# A nanobody against an Rrf2 family regulator

The target was an Rrf2 family transcriptional regulator from Spirochaetales, possibly a single domain of the protein.

Target sequence: MVRMSKSVEYAMIAIAYVASRDGLVRAREIASQLDLPAGLLAKILQRLAVAGILSSEQGAHGGYRIARDPDTVSFLELSEAVDGRFRFAPCADPDECERRSQCTVAGPVHELGDRISDVLASVTIGALLAPSEVTK

Starting nanobody: QVQLQESGGGLVQAGGSLRLSCAASGSDFIFNAMDWDRQAPGKQRELVATINDSRKPMYADSVKGRFTISRDNAKNTVYLQMNSLKPEDTAVYYCNALRVLGSGDEYDYWGQGTQVTVSS

Folding the sequences together gives this model.
Amino acid sequence: MVRMSKSVEYAMIAIAYVASRDGLVRAREIASQLDLPAGLLAKILQRLAVAGILSSEQGAHGGYRIARDPDTVSFLELSEAVDGRFRFAPCADPDECERRSQCTVAGPVHELGDRISDVLASVTIGALLAPSEVTK
Amino acid sequence: QVQLQESGGGLVQAGGSLRLSCAASGSDFIFNAMDWDRQAPGKQRELVATINDSRKPMYADSVKGRFTISRDNAKNTVYLQMNSLKPEDTAVYYCNALRVLGSGDEYDYWGQGTQVTVSS
Repeated sequence: MVRMSKSVEYAMIAIAYVASRDGLVRAREIASQLDLPAGLLAKILQRLAVAGILSSEQGAHGGYRIARDPDTVSFLELSEAVDGRFRFAPCADPDECERRSQCTVAGPVHELGDRISDVLASVTIGALLAPSEVTK
Repeated sequence: QVQLQESGGGLVQAGGSLRLSCAASGSDFIFNAMDWDRQAPGKQRELVATINDSRKPMYADSVKGRFTISRDNAKNTVYLQMNSLKPEDTAVYYCNALRVLGSGDEYDYWGQGTQVTVSS
């Protein structure tokens, strides 16, 4: 079954929190407000910064801010920044298929995985984080 | 049991190079991501480089242009080529690997670390 990881859930919540603030937001504040383990959150925020979804500043005034408009970041991009390559099933990934050319369902499963990825790529995190009605 | 083993650390002069390796044993599956993190004395652990299943590698700003991450999926091994080393690169370097199952379950594996010391 396809299920969002805890790290992806926390990444979305952290982005929503950071987007709601003016200026830089410290990791400690995010961890406290979201009741998250500091170590896990630190890793998530660093992955988002390395991926360019957030930007970070070091030092005593350090923190995170939105680097890309959430309306330009797909859910697929977010998920891959946090969890690595999205995989629907082992047979859907040619590098992980244990059956070489014998698998009679590899083509259909690959196509299904592509359609799922297209759905995830079609939804921006801005759309997911908006109130029930967006006024923009 | 999955175990990560770092190697290649040591003492090197400023401006020198080192290559770190991290081999995963106890599993044949491909990790969703493999990272190098480092922790200097008195500092928090920081992500240095990440690579997602041979996708474009990504780097912290402090190491861009100097460090290169790569992975060999056949050997379940990730590498960090460190060039133009500076004293501020002195730290324990940790290998980290992430597995995410279709269930959403996450498995986060850490190596024991390898010391890199850059002398001026």

Residues are numbered sequentially along each chain, not by an antibody scheme. All structures and binding outcomes here were predicted by computation, and none was measured.

The starting design met the target with its framework and all three CDR loops. Its Asp35, Asp37 and Asn96 gathered around the target's helical Lys43 and Arg47, while its Leu47 and Met58 lay against the target's Val50. CDR2 and CDR3 reached the target's Asp83 to Arg87 stretch, and CDR3 also touched the amino terminus. Each round altered the working design, the best nanobody so far, and was compared with it.

## Round 1: Val100

Glutamine was put in place of CDR3's Val100, which rested against the target's Asp83. Predicted binding was much weaker, and no reliable pose emerged. A longer, polar side chain may have fitted poorly where compact valine sat.

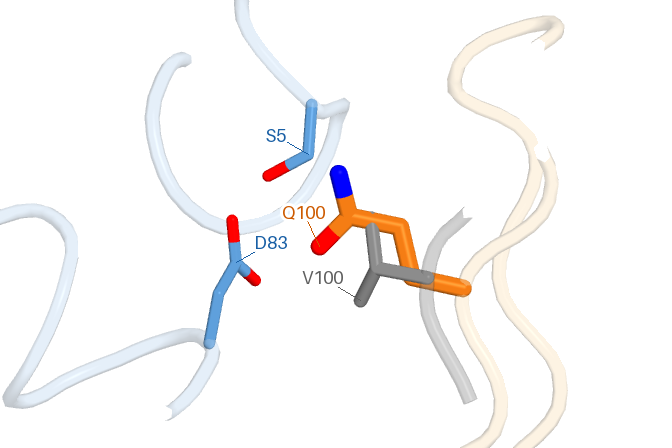
Glutamine in place of Val100 near the target's Ser5 and Asp83, with the old side chain gray, the new one orange and target residues blue. The close-ups each come from a single predicted structure, whose polar contacts are dashed; the text follows the consensus of the predictions, so the two can differ.

## Round 2: Asn32 and Asp53

Aspartate replaced Asn32 in CDR1, which grazed the target's Asp83, Gly84, Arg85 and Arg87. Glutamate replaced Asp53 in CDR2, which lay against the target's Arg85 and formed a salt bridge with Arg87. The pair was predicted to weaken binding greatly, leaving the pose uncertain. Added negative charge near the target's Asp83 or Glu53's longer reach could have been responsible.

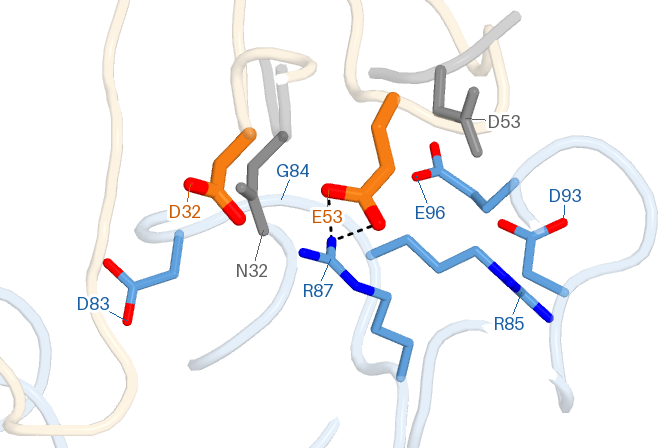
Aspartate for Asn32 and glutamate for Asp53, with the target's Asp83, Arg85 and Arg87.

## Round 3: Leu98

Phenylalanine took the place of Leu98, a CDR3 residue touching the target's Asp83. Predicted binding fell sharply, and the nanobody could not be placed with confidence. The rigid ring was perhaps too large for this spot.

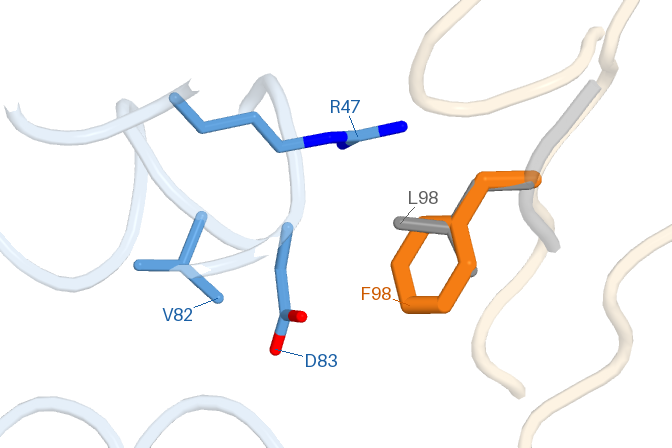
Phenylalanine for Leu98, overlaid on the earlier pose beside the target's Arg47, Val82 and Asp83.

## Round 4: Asp35 and Asn52

Serine replaced CDR1's Asp35, the salt-bridge partner of the target's Lys43 and Arg47, and alanine replaced CDR2's Asn52, which touched the target's Gly84. Binding was predicted to be far weaker, with no dependable pose. Losing the salt bridges was a plausible cause, though alanine's share was unknown.

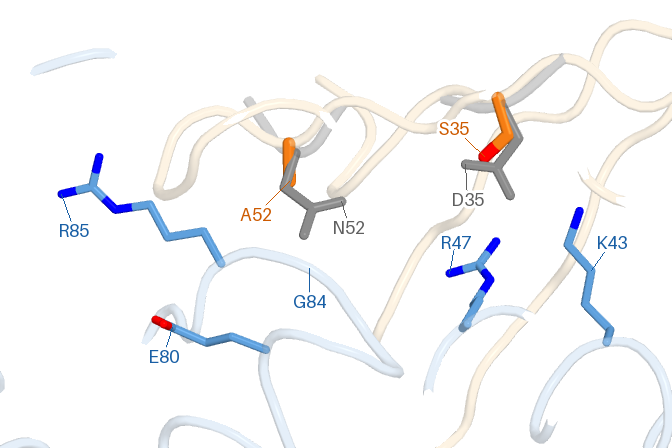
Serine for Asp35 and alanine for Asn52, overlaid on the earlier pose with the target's Lys43, Arg47 and Gly84.

## Round 5: Asp35 and Asp53

Valine went in place of Asp35 and lysine in place of Asp53, both of which had paired with basic target residues. Predicted binding weakened greatly, and the pose was unresolved. Removing two acids and adding a base probably suited this positively charged surface poorly.

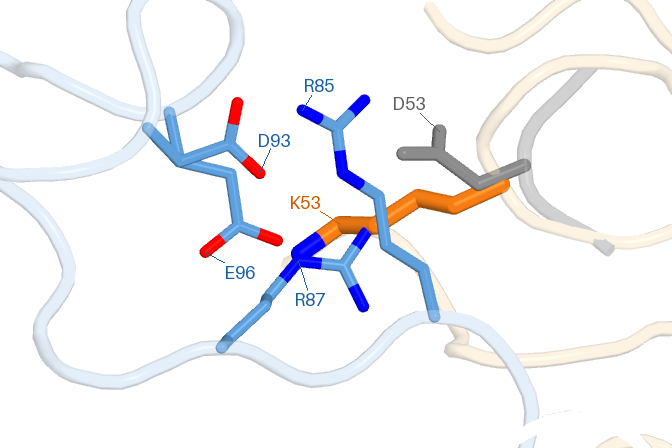
Lysine for Asp53, overlaid on the earlier pose near the target's Arg85 and Arg87.

## Round 6: Gly102

Arginine replaced CDR3's Gly102, which shared a backbone hydrogen bond with the target's Arg3. Predicted binding was weaker, and no trustworthy pose was found. A positive charge may have been unwelcome near the target's own arginines.

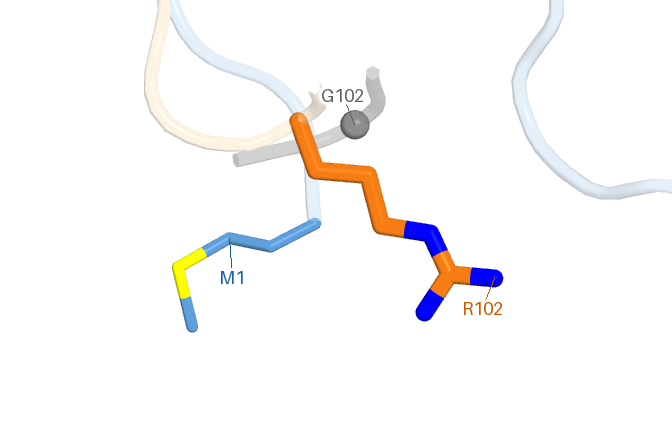
Arginine for Gly102, beside the target's Met1.

## Round 7: Asn32

Arginine was tried in place of Asn32, at the fringe of the target's Asp83 to Arg87 stretch. This was predicted to weaken binding severely, with no settled pose. Bulk, or repulsion from the target's Arg85 and Arg87, might have contributed.

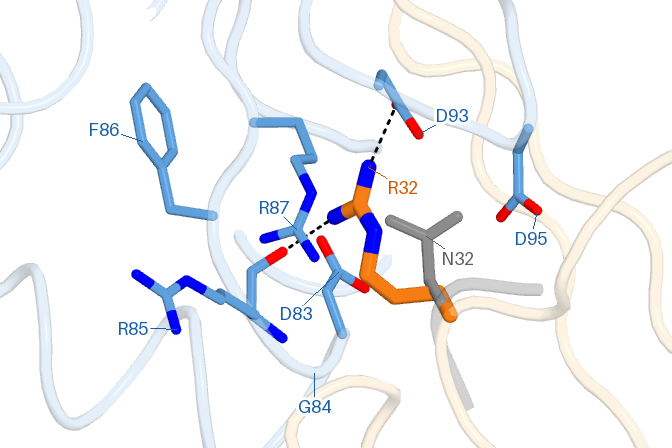
Arginine for Asn32, with the target's Asp83, Arg85 and Arg87.

## Round 8: Ala33 and Glu106

Glutamate replaced CDR1's Ala33, which just brushed the target's Arg47. Threonine replaced CDR3's Glu106, which hydrogen-bonded to the target's Ser5 and Ser7 but lay near the like-charged Asp83. Predicted binding was far weaker and the placement uncertain. Threonine may have fallen short of the serines, or Glu33 may have crowded charge against the target's Asp83.

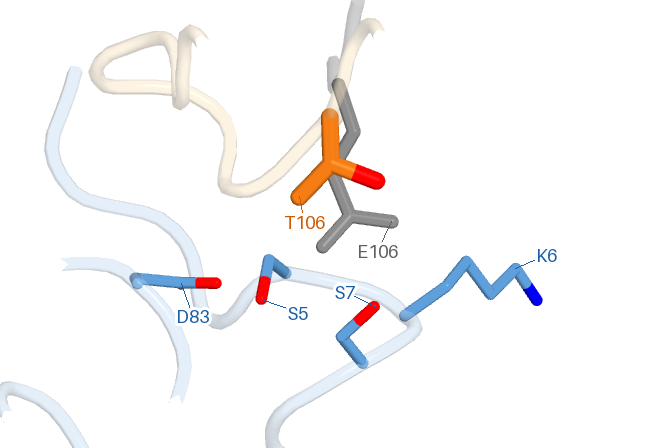
Threonine for Glu106, overlaid on the earlier pose with the target's Ser5, Ser7 and Asp83.

## Round 9: Asn96

Glutamine stood in for CDR3's Asn96, which hydrogen-bonded to the target's Lys43 and Arg47. Predicted binding was essentially unchanged, and the substitution was not kept. Gln96 bonded to the same partners, suggesting that either amide could serve. Elsewhere, the binder's Ser54 gained a hydrogen bond to the target's Arg85, while its Ile30 lost touch with the target's Glu96.

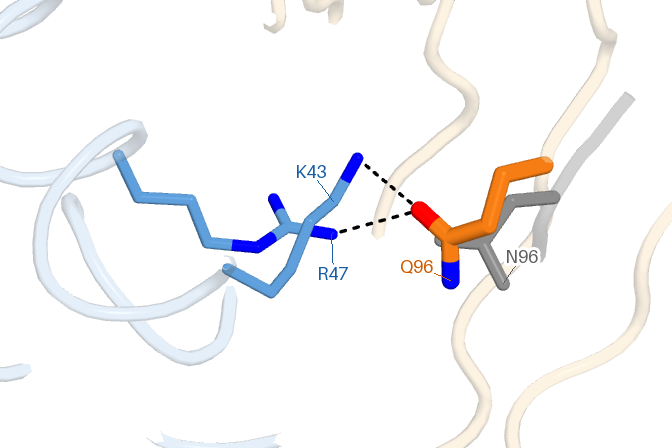
Glutamine for Asn96, with the target's Lys43 and Arg47.

## Round 10: Met58

Phenylalanine replaced CDR2's Met58, which lay across the target's Val50 and Ala51. The substitution was predicted to weaken binding greatly, and no convincing pose resulted. Flexible methionine may have followed this small hydrophobic patch better than a ring could.

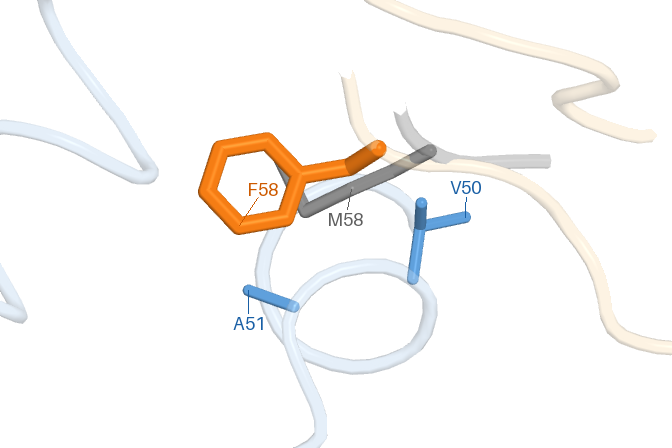
Phenylalanine for Met58, with the target's Val50 and Ala51.

## Round 11: Asn32

Glutamine was put in place of Asn32, lengthening the amide that skimmed the target's Asp83 to Arg87 stretch. Predicted binding dropped steeply, without a reliable pose. Asparagine's light contacts did not explain this, although it might have helped shape CDR1.

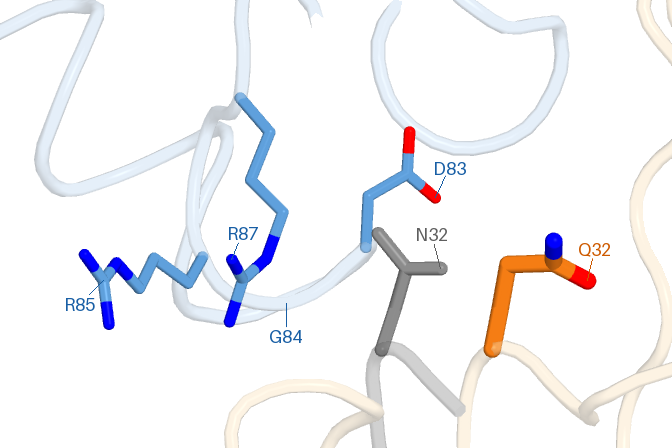
Glutamine for Asn32, with the target's Asp83, Gly84, Arg85 and Arg87.

## Round 12: Phe31 and Tyr59

Tyrosine replaced CDR1's Phe31, which had no consistent target contact, and leucine replaced CDR2's Tyr59, which grazed the target's Val50. Predicted binding was much weaker, and the pose was in doubt. The contacts offered no explanation.

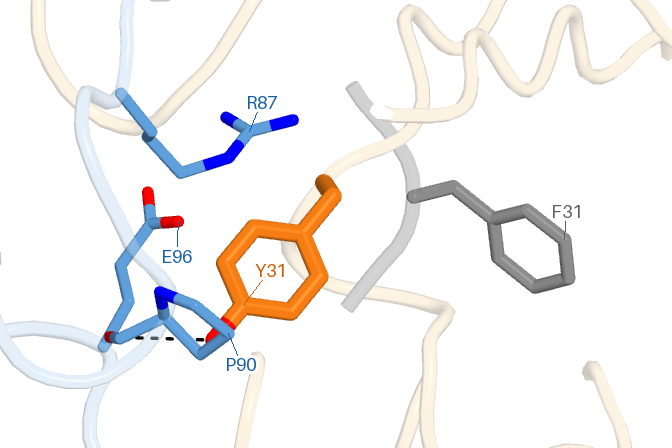
Tyrosine for Phe31, near the target's Arg87, Pro90 and Glu96.

## Round 13: Met58 and Gly102

Isoleucine replaced both Met58, on the target's Val50 and Ala51, and Gly102, backbone-bonded to the target's Arg3. Together they were predicted to weaken binding greatly, and the complex had no clear arrangement. Branching close to the backbone could have been awkward at either site.

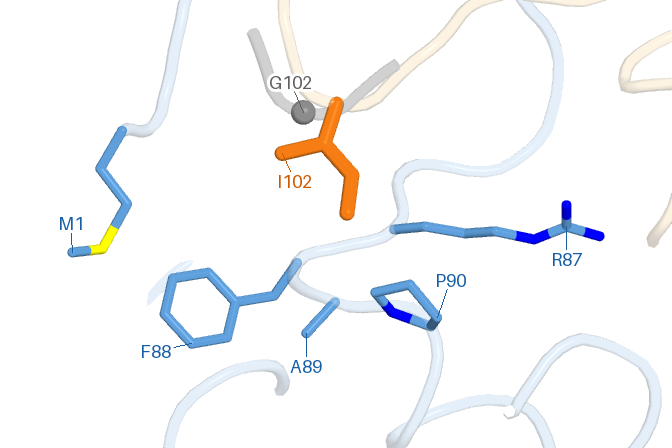
Isoleucine for Gly102, with the target's Met1 and Arg87 to Pro90.

## Round 14: Asn52

Leucine went in place of Asn52, which rested on the target's Gly84. Predicted binding was stronger, and this variant became the working design. Leu52 kept that contact and also reached the target's Glu80. Similar in size to asparagine but nonpolar, it probably packed better against the glycine and the glutamate's carbon chain.

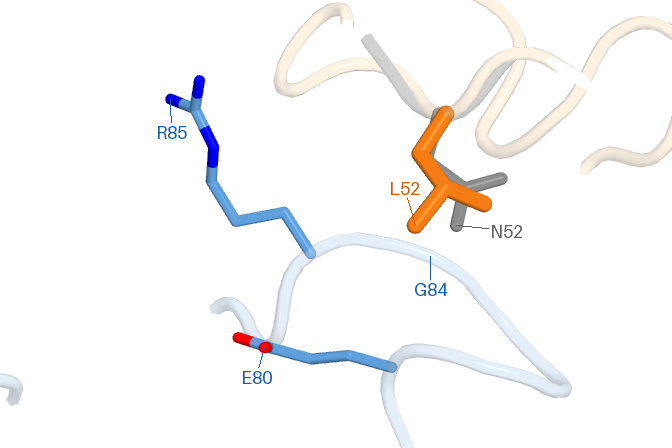
Leucine for Asn52, with the target's Glu80, Gly84 and Arg85.

## Round 15: Leu52 and Met58

Histidine replaced the new Leu52, on the target's Glu80 and Gly84, while isoleucine replaced Met58, on the target's Val50 and Ala51. Binding was predicted to be far weaker, with no credible pose. Either the polar ring or the branched isoleucine could have spoiled the packing.

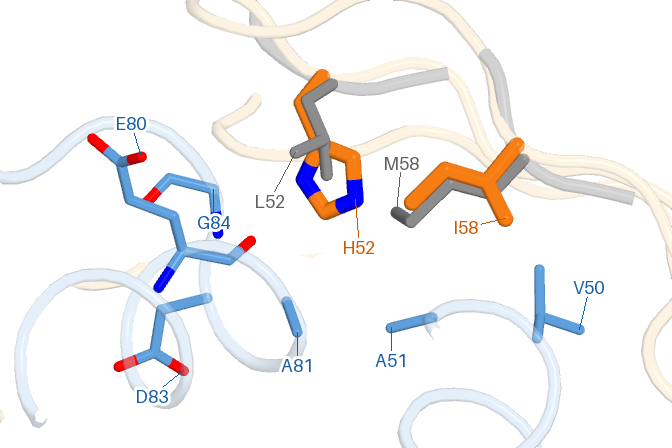
Histidine for Leu52 and isoleucine for Met58, with the target's Val50, Ala51, Glu80 and Gly84.

## Round 16: Ala33 and Gly102

Isoleucine replaced Ala33, in slight contact with the target's Arg47, and tyrosine replaced Gly102, backbone-bonded to the target's Arg3. The pair was predicted to strengthen binding, and both joined Leu52 in the working design.

Ile33 nestled against the target's Arg47, Val82, Asp83 and Gly84. Tyr102 gave up the backbone bond and lay along the target's Arg87, Phe88, Ala89 and Pro90. The binder's Asn96 picked up a hydrogen bond to the target's Arg47, while its Glu106 lost one to Ser5. Isoleucine plausibly filled spare space and the flat ring covered a largely nonpolar stretch, but neither could be credited alone.

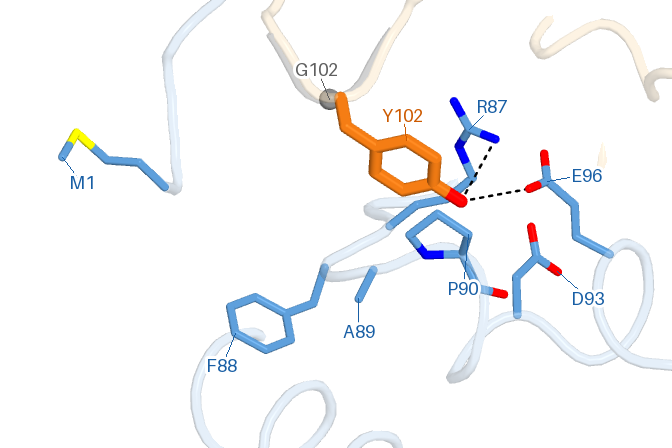
Tyrosine for Gly102, with the target's Arg87, Phe88, Ala89 and Pro90.

## Round 17: Asp35 and Met58

Leucine replaced Asp35, paired with the target's Lys43 and Arg47, and threonine replaced Met58, on the target's Val50 and Ala51. Predicted binding was much weaker, and no firm pose remained. Lost charge pairing, reduced hydrophobic contact or both were likely causes.

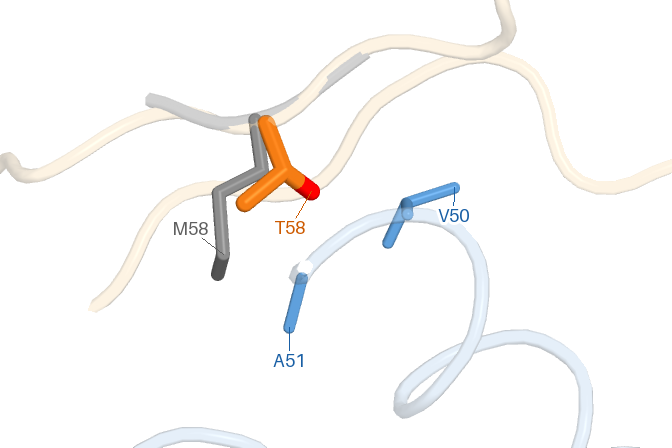
Threonine for Met58, overlaid on the earlier pose with the target's Val50 and Ala51.

## Round 18: Ile33

Phenylalanine took the place of Ile33, which sat against the target's Arg47, Val82, Asp83 and Gly84. It was predicted to weaken binding greatly. Phe33 touched the same residues, but the binder's Tyr102 lost contact with the target's Arg87, and its Ser103 gained a backbone hydrogen bond to the target's Arg3. The larger ring may have strained the fit, though these contacts hardly explained so large a drop.

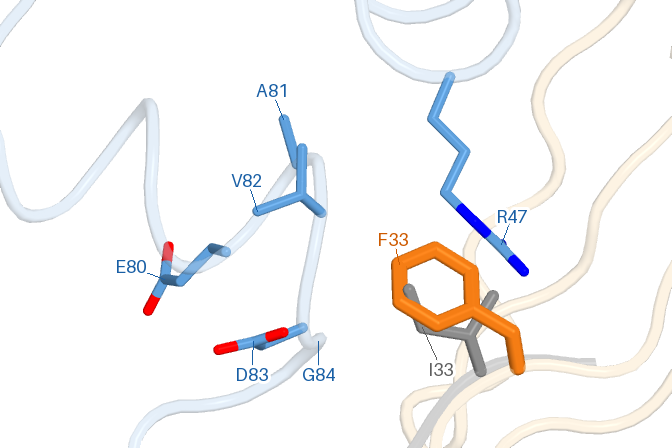
Phenylalanine for Ile33, with the target's Arg47, Val82, Asp83 and Gly84.

## The final design

The best design came from round 16, with isoleucine in place of Ala33, leucine in place of Asn52 and tyrosine in place of Gly102. Its predicted binding was far stronger than the starting design's, although the modelled interface was only moderately certain.

Final nanobody: QVQLQESGGGLVQAGGSLRLSCAASGSDFIFNIMDWDRQAPGKQRELVATILDSRKPMYADSVKGRFTISRDNAKNTVYLQMNSLKPEDTAVYYCNALRVLYSGDEYDYWGQGTQVTVSS

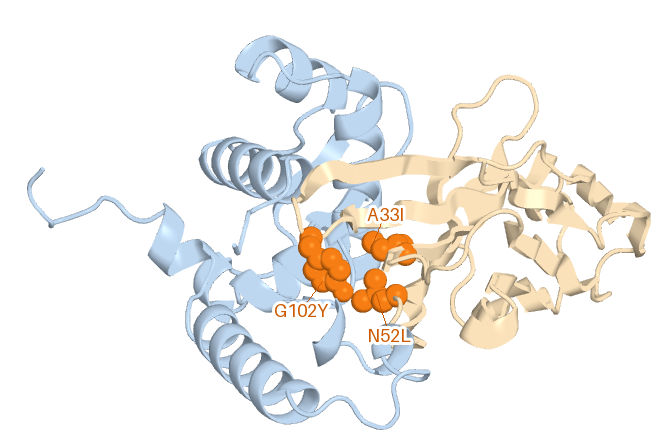
The final complex, with the target pale blue, the binder pale orange and side chains that differ from the start as orange spheres.

## What the target wants from a binder

The predictions favored acidic and amide groups facing the target's Lys43 and Arg47: the binder's Asp35 and Asp37, and asparagine or glutamine at 96. Every variant lacking Asp35, Asp53 or Glu106 fared poorly, though each carried a second substitution.

Around this polar center, they favored nonpolar side chains of fitting size. The binder's Leu47 and Met58 covered the target's Val50, Leu98 and Val100 suited the area around Asp83, and Leu52 met Glu80. Isoleucine at 33, beside the target's Val82, and tyrosine at 102, along its Arg87 to Pro90, were favored as a pair.

They disfavored phenylalanine at binder positions 33, 58 and 98, arginine at 32 and 102, and glutamine at 32 and 100. Asn32, which hydrogen-bonded to the backbone of the target's Asp83 in the final model, was best left alone.